Target, a glyoxalase/bleomycin resistance protein/dioxygenase superfamily protein from Pseudomonadota: MGIYTDQQDEMQAFYERVIGLAVSDQGVAQKFKRRIVFMTASPLQHHQFVLVQRQPEDPPRGPLFQVSFKVQSLAALRVVHARALEHGARNFRPLNHGNSWSLYFNDPEDNVVEVYLETPWYLPQPFADDLDLSLDDAEIERLTEARVLACPGACTAEAWSQRMGQRLEPSTPTSTTSTPAAPGAARATAP

Starting design, a 63-residue minibinder: GRQVTVTVRLDEKVHAVFVEVDGERVPLFVRLPPNQKYRIIATLGRHGDDKFLIVDSSEPIPD

In silico complex, binder last:
């Protein structure tokens, strides 16, 4: 994923401090004389994210819809929220999609950022309730489960992943394959 | 976790605000009507070296 930036040092620091990315490589592209910063949080990927110096000939706003970053807990989601708030992010929207607990905000250049974790459930998408991060984790989990149990078409994330894995197989096989997989992939657009 | 009592005024709708606990700025996660002062009892949570507060109870109080 790549975005244009007018404030490379500020944007780099934002993604380092809020998301926890590190610079894997950077330089000026010789042919186009653009500064490019490559960033990742994984030693298995050279870059998950790229900041590209904007030039006057570039579109004033790119077609970028949003960038998404996964965390592993509601506590980590709260930490990202606090860091984003401290570093000038705006327009916070914590949302419960049923399949995921998500936090949306705008970075310093008004790009939409989502930070999320997957739940143990699946709900048909699009769907969004408010996510109340003032509640403890057990209460958020209980409320999400209650909402899932009341929704036709809902199931466990494991059951959805198994169904989706079968749909993605190259030949329409007659056998069911059990695969450990992440909870549902479907996601509502940012509000 | 440890409970603390804090007083905050919310001038706008927000989902988190920083409060002072033991001389340190700590984020408090809230879902409360704006334009109001509150006394809040909250539980201290942690993730690594980062701290945050989860609301146990809140009470609107006069300015």
């Amino acid at each position: 994923m790549g975005i244009y930036t007018d404030q490379q040092d500020e944007m780099q620091a934002f993604y380092e401090r809020v998301i926890g990315l590190a610079v894997s490589d950077q330089g000026v592209a010789q042919k186009f004389k653009r500064r490019i910063v490559f960033m990742t949080a994984s030693p298995l990927q050279h870059h998950q994210f790229v900041l590209v110096q904007r030039q006057p000939e570039d579109p004033p706003r790119g077609p970028l819809f949003q960038v998404s970053f996964k965390v592993q807990s509601l506590a980590a989601l709260r930490v990202v929220h606090a860091r984003a708030l401290e570093h000038g992010a705006r327009n916070f929207r914590p949302l419960n999609h049923g399949n995921s607990w998500s936090l949306y905000f705008n970075d310093p250049e008004d790009n939409v950022v989502e930070v999320y974790l997957e739940t143990p459930w699946y709900l048909p998408q699009p769907f969004a309730d408010d996510l109340d991060l003032s509640l403890d984790d057990a209460e958020i989990e209980r409320l999400t489960e209650a909402r899932v149990l009341a929704c036709p078409g809902a199931c466990t994330a494991e059951a959805w992943s198994q169904r989706m894995g079968q749909r993605l197989e190259p030949s329409t096989p007659t056998s069911t394959t059990s695969t450990p997989a992440a909870p549902g992939a479907a996601r509502a657009t940012a509000p | 976790g440890r409970q603390v009592t804090v007083t905050v005024r919310l001038d706008e709708k927000v989902h988190a605000v920083f409060v002072e606990v033991d001389g340190e700025r700590v984020p408090l996660f809230v879902r409360l009507p704006p334009n109001q002062k509150y006394r809040i009892i909250a539980t201290l949570g942690r993730h690594g070296d980062d701290k945050f507060l989860i609301v146990d109870s809140s009470e609107p109080i006069p300015d």

The site centered on a helical stretch of the target, from Ala75 to Glu86, where nonpolar residues lay among charged ones. It also took in Phe92, Pro94 and a loop running through Asp132 to Asp136. The binder covered this surface mainly with side chains from its strands. All structures and outcomes described here were computed rather than measured, and remain unverified predictions.

Each variant was made from, and compared with, the best design up to that point, called the parent.

## Variant 1: R31N

Predicted affinity rose with R31N, in a binder loop. Arg31 had touched the target's Asp130 and Asp132, forming a salt bridge with the former. Asn31 gave up Asp130 and hydrogen-bonded to Asp132. A short polar side chain has less freedom to lose on binding than arginine, which may have made the trade worthwhile. This variant became the parent.

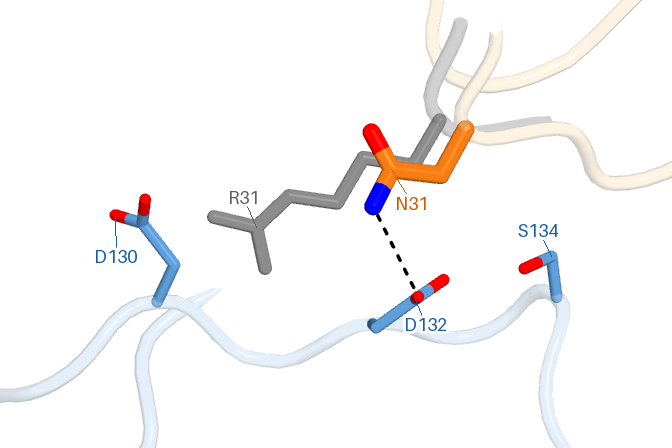
R31N, with the old side chain in gray, the new one in orange, and target residues Asp130, Asp132 and Ser134 in blue. Dashes in these pictures mark polar contacts in a single prediction; the text counts only contacts that most of the models share.

## Variant 2: D50E

D50E, in the binder's fifth strand, was predicted to strengthen binding. Like the aspartate before it, Glu50 rested against the target's Val79 and formed a salt bridge with Arg83. The partners were unchanged, but the extra methylene perhaps let the carboxylate meet Arg83 at a better distance or angle. The mutation was carried forward with R31N.

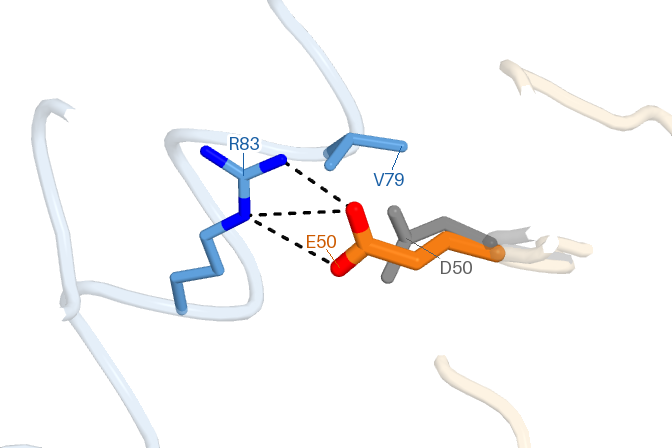
D50E beside target residues Val79 and Arg83.

## Variant 3: F52D and I54V

The calculation strongly disfavored the fifth-strand pair F52D and I54V. In the parent, Phe52 lay against the target's Ala75 and Arg78, and Ile54 against Arg78, Ser134 and Asp136. The variant could not be placed reliably on the target, so its contacts were unknown. Putting a charge where an aromatic ring had covered the helix was plausibly costly, though this variant did not separate the two mutations.

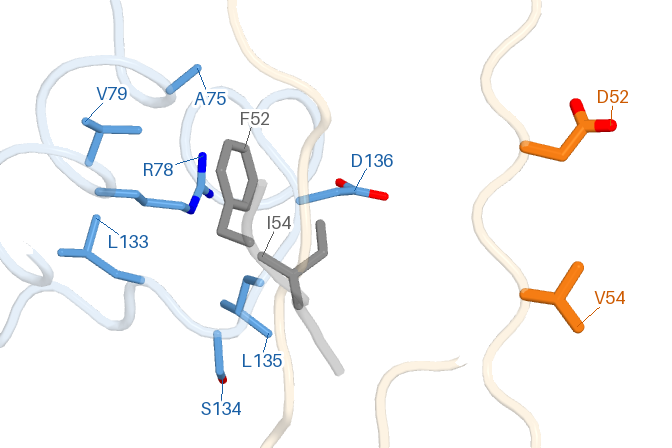
F52D and I54V laid onto the parent's pose, near target residues Ala75, Arg78, Ser134 and Asp136.

## Variant 4: H47L

With H47L, in the binder's fourth strand, predicted affinity stayed about the same. Leu47 touched the target's Ala75, Ala76 and Val79, just as His47 had. This nonpolar patch seemed to accept a similarly sized side chain without histidine's polar nitrogens. The parent kept His47.

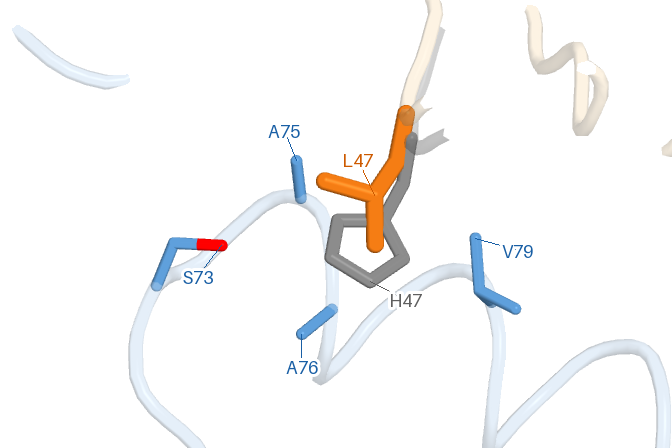
H47L facing target residues Ser73, Ala75, Ala76 and Val79.

## Variant 5: P27F and I54W

Together, P27F and I54W made the modelled interaction far weaker. Pro27, in the binder's third strand, had sat against the target's Ala82, while Ile54 reached both Arg78 on the helix and the neighboring loop. No trustworthy binding arrangement emerged for the variant. Either large ring might have crowded the interface, and removing proline might also have altered the backbone.

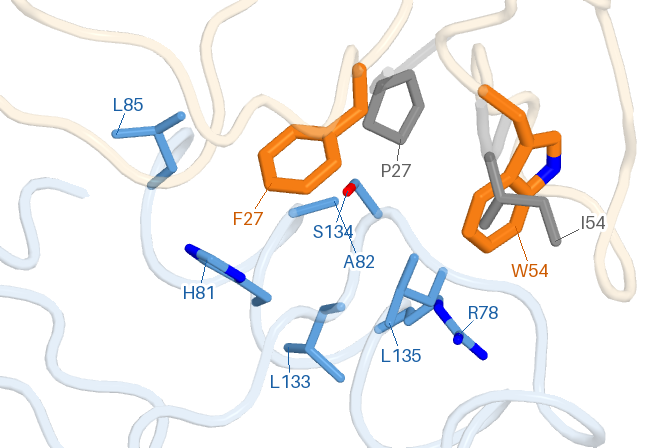
P27F and I54W among target residues including Arg78, Ala82 and Ser134.

## Variant 6: E50R

E50R was expected to reduce affinity sharply. The binder's Glu50 had paired with the target's Arg83 while touching Val79, and with arginine in its place the position of the binder became uncertain. The charge reversal probably turned an attraction to Arg83 into a repulsion.

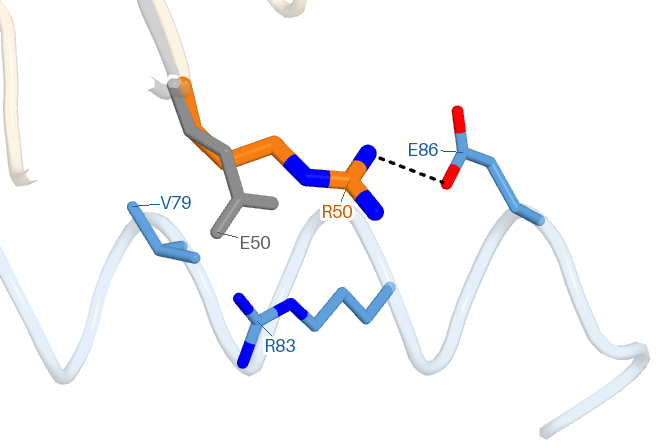
E50R with target residues Val79, Arg83 and Glu86.

## Variant 7: E50F

Predicted affinity also fell steeply with E50F. No dependable complex was obtained from which to read new contacts. Phenylalanine could in principle cover the target's Val79, but could not replace the salt bridge to Arg83. Alongside E50R, this suggested that the negative charge at binder position 50 mattered more than nonpolar contact.

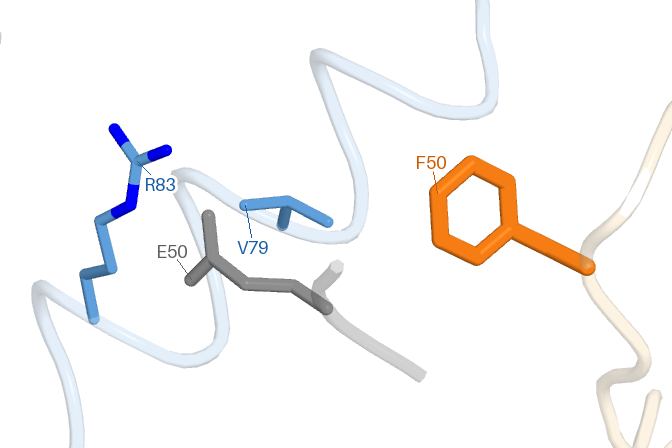
E50F superimposed on the parent's pose, beside target residues Val79 and Arg83.

## Variant 8: F52L and V55L

Combining F52L with V55L was predicted to weaken binding greatly. Phe52 had covered the target's Ala75 and Arg78, while Val55, on the same binder strand, touched Ser134 and shared a backbone-to-backbone hydrogen bond with it. The variant had no well-defined placement. Leucine may have been a poor substitute for the flat ring at 52, or may have shifted the backbone at 55; neither effect was isolated.

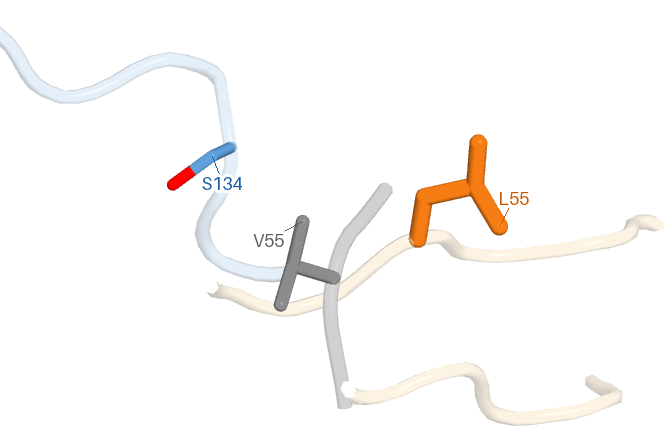
V55L laid onto the parent's pose, next to target residue Ser134.

## Variant 9: F52Q and I54H

The modelled interaction got much weaker with F52Q and I54H. The binder's Phe52 and Ile54 had both leaned on the target's Arg78, whose long side chain offers nonpolar surface as well as charge. Where the replacements would sit could not be predicted with confidence. Making both positions more polar probably spoiled that packing, although the share of each mutation was unknown.

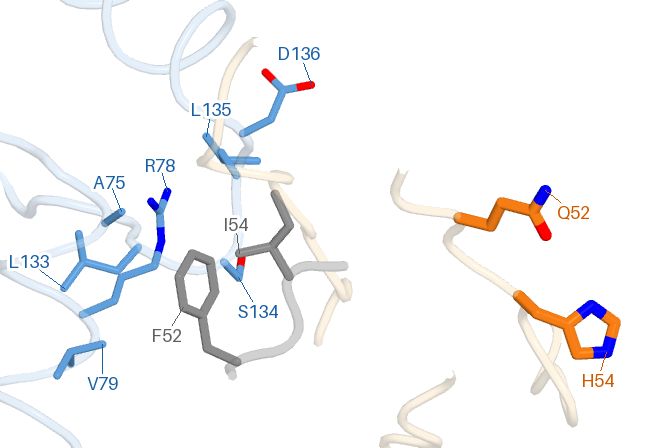
F52Q and I54H overlaid on the parent's pose, with target residues including Ala75, Arg78, Ser134 and Asp136.

## Variant 10: V30I and E50D

V30I with E50D was heavily disfavored by the calculation. Binder loop residue 30 only grazed the target's Ser134, whether valine or isoleucine, and Asp50 kept both the Val79 contact and the Arg83 salt bridge. Undoing the earlier D50E gain probably contributed, but the contacts did not explain so large a loss.

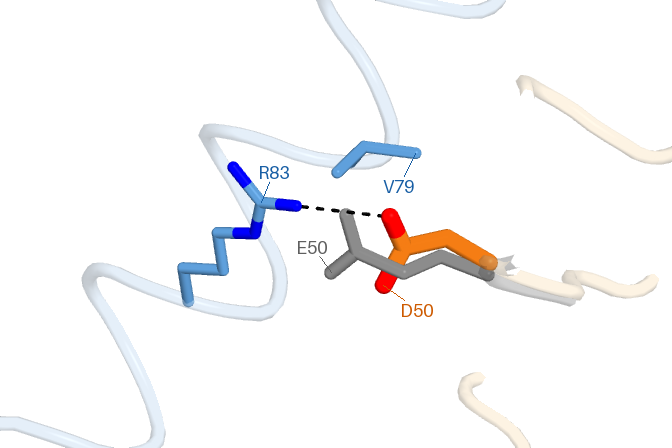
E50D alongside target residues Val79 and Arg83.

## Variant 11: H47V

H47V brought a large fall in predicted affinity. Val47 still touched the target's Ala75 and Val79 but no longer reached Ala76. Farther away, the binder's Ile54 and Val55 both lost their packing against Ser134. The short, beta-branched valine may have changed how the binder sat on the helix, loosening its fit at the target loop.

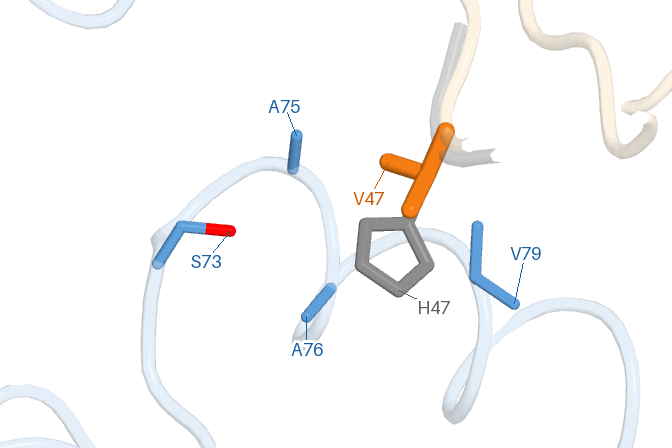
H47V near target residues Ser73, Ala75, Ala76 and Val79.

## Variant 12: N31R

The reversion N31R was expected to reduce affinity. The binder's Arg31 regained its salt bridge to the target's Asp130 and still touched Asp132, but the hydrogen bond to Asp132 disappeared. This agreed with the first variant: a salt bridge is not necessarily worth more than a well-placed hydrogen bond. Asn31 stayed.

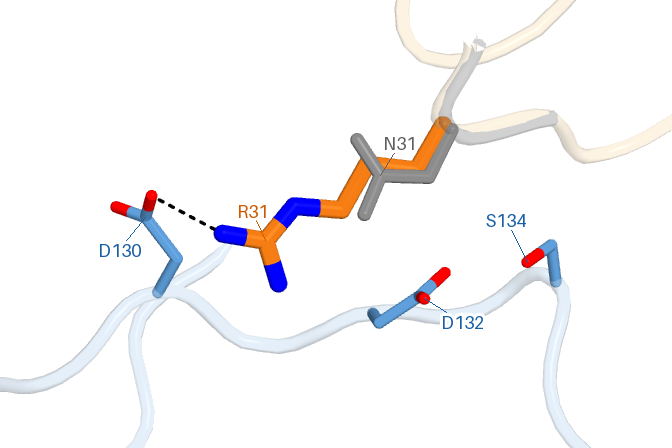
N31R beside target residues Asp130, Asp132 and Ser134.

## Variant 13: A16I and I54V

The modelled interaction got stronger with A16I and I54V. Ala16, in the binder's second strand, had scarcely reached the target's His81 and Leu85, whereas Ile16 nestled against both and against Ala82. Val54 kept the contacts with Arg78, Ser134 and Asp136 and added Leu135. There were apparent costs too: the binder's Phe18 lost contact with Ala82, and its Asp56 came close to the target's like-charged Asp136.

Filling the space beside the helix with isoleucine was a plausible source of the gain, but neither mutation was tested alone. The tolerance of Val54 here also pointed to F52D as the likelier problem in variant 3. Both A16I and I54V passed into the new parent.

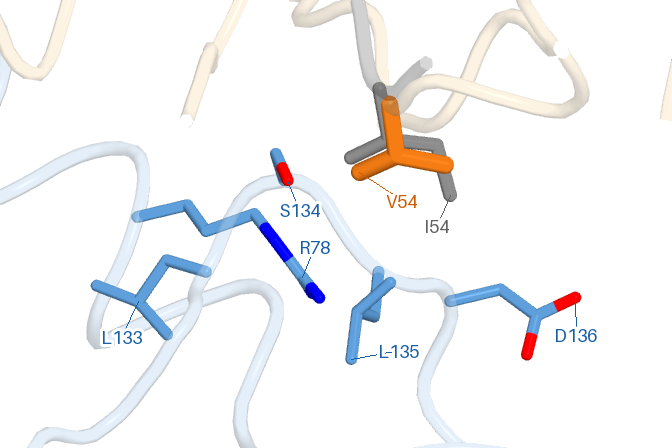
I54V with target residues Arg78, Leu133, Ser134, Leu135 and Asp136.

## Variant 14: H15I and F29D

H15I and F29D were together predicted to weaken binding severely. His15, in a binder loop, had rested on the target's Phe92 and Pro94. Phe29, in the third strand, had spanned Arg78 and His81 on the target helix and Leu133 and Ser134 on the loop. The variant yielded no reliable complex. Replacing that bridging ring with a small charged group was a likely cause, though the loss of His15 could also have mattered.

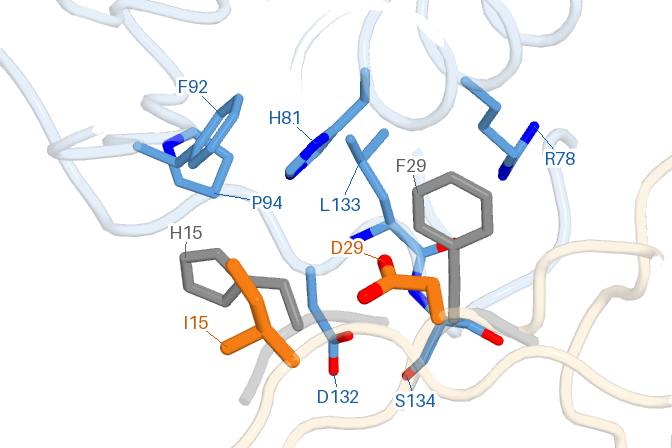
H15I and F29D laid onto the parent's pose, with target residues including Arg78, His81, Phe92, Pro94 and Leu133.

## Variant 15: H47N

Predicted affinity fell far below the parent's with H47N. The binder's Asn47 retained histidine's contacts with the target's Ala75, Ala76 and Val79, so the contacts alone offered no explanation. Since leucine was tolerated and valine was not, the patch may have needed both reach and enough nonpolar surface, which a small amide would supply poorly. His47 was retained.

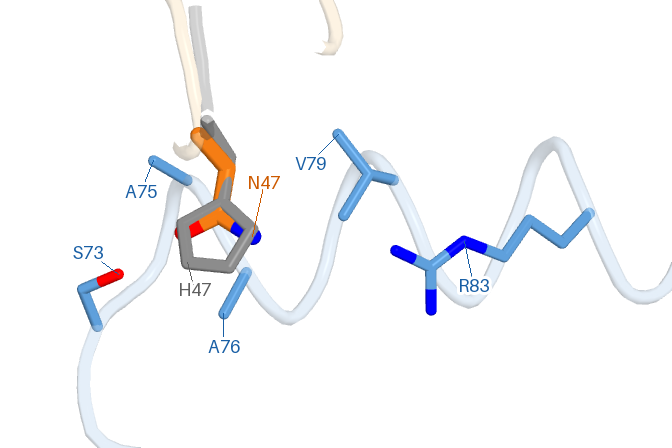
H47N among target residues Ser73, Ala75, Ala76, Val79 and Arg83.

## The best design and what the target favored

Variant 13, carrying A16I, R31N, D50E and I54V, was the best of the series, and the calculation favored it far above the starting design.

Its sequence: GRQVTVTVRLDEKVHIVFVEVDGERVPLFVNLPPNQKYRIIATLGRHGDEKFLVVDSSEPIPD

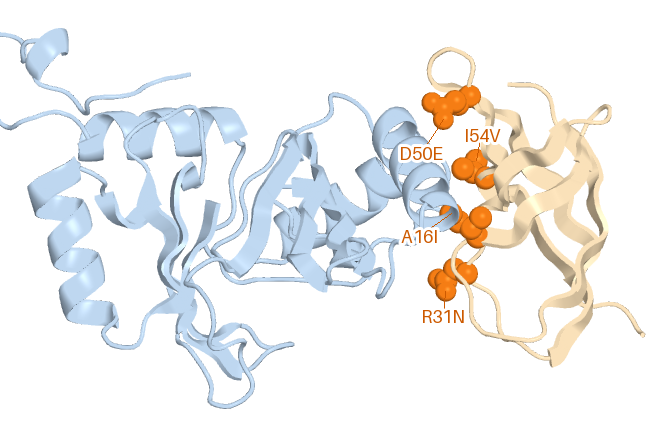
The whole final complex, with the target in pale blue, the binder in pale orange, and the side chains changed by A16I, R31N, D50E and I54V as orange spheres.

The predictions favored a binder that covered the target helix and neighboring loop with closely fitting, largely nonpolar side chains. The binder's Phe29 and Val54 linked the target's Arg78 to the loop, Phe52 covered Ala75, Arg78 and Val79, and Ile16, Phe18 and Pro27 lined the helix from His81 to Glu86. His15 extended the interface to the target's Phe92 and Pro94. Support for these choices came from contacts and paired mutations, so their individual worth remained uncertain. Single mutations gave clearer evidence at binder position 47, where histidine or leucine suited the patch formed by Ala75, Ala76 and Val79.

Among the polar contacts, the calculation preferred glutamate at binder position 50, facing the target's Arg83, and asparagine at 31, hydrogen-bonded to Asp132. The best design also kept a salt bridge from its Arg25 to the target's Glu86, and a backbone hydrogen bond from its Val55 to Ser134.

The predictions argued against removing or reversing the negative charge at binder position 50, and against valine or asparagine at 47. With the caution due to paired mutations, they also argued against giving up the aromatic rings at 29 and 52, or introducing bulky rings at 27 and 54.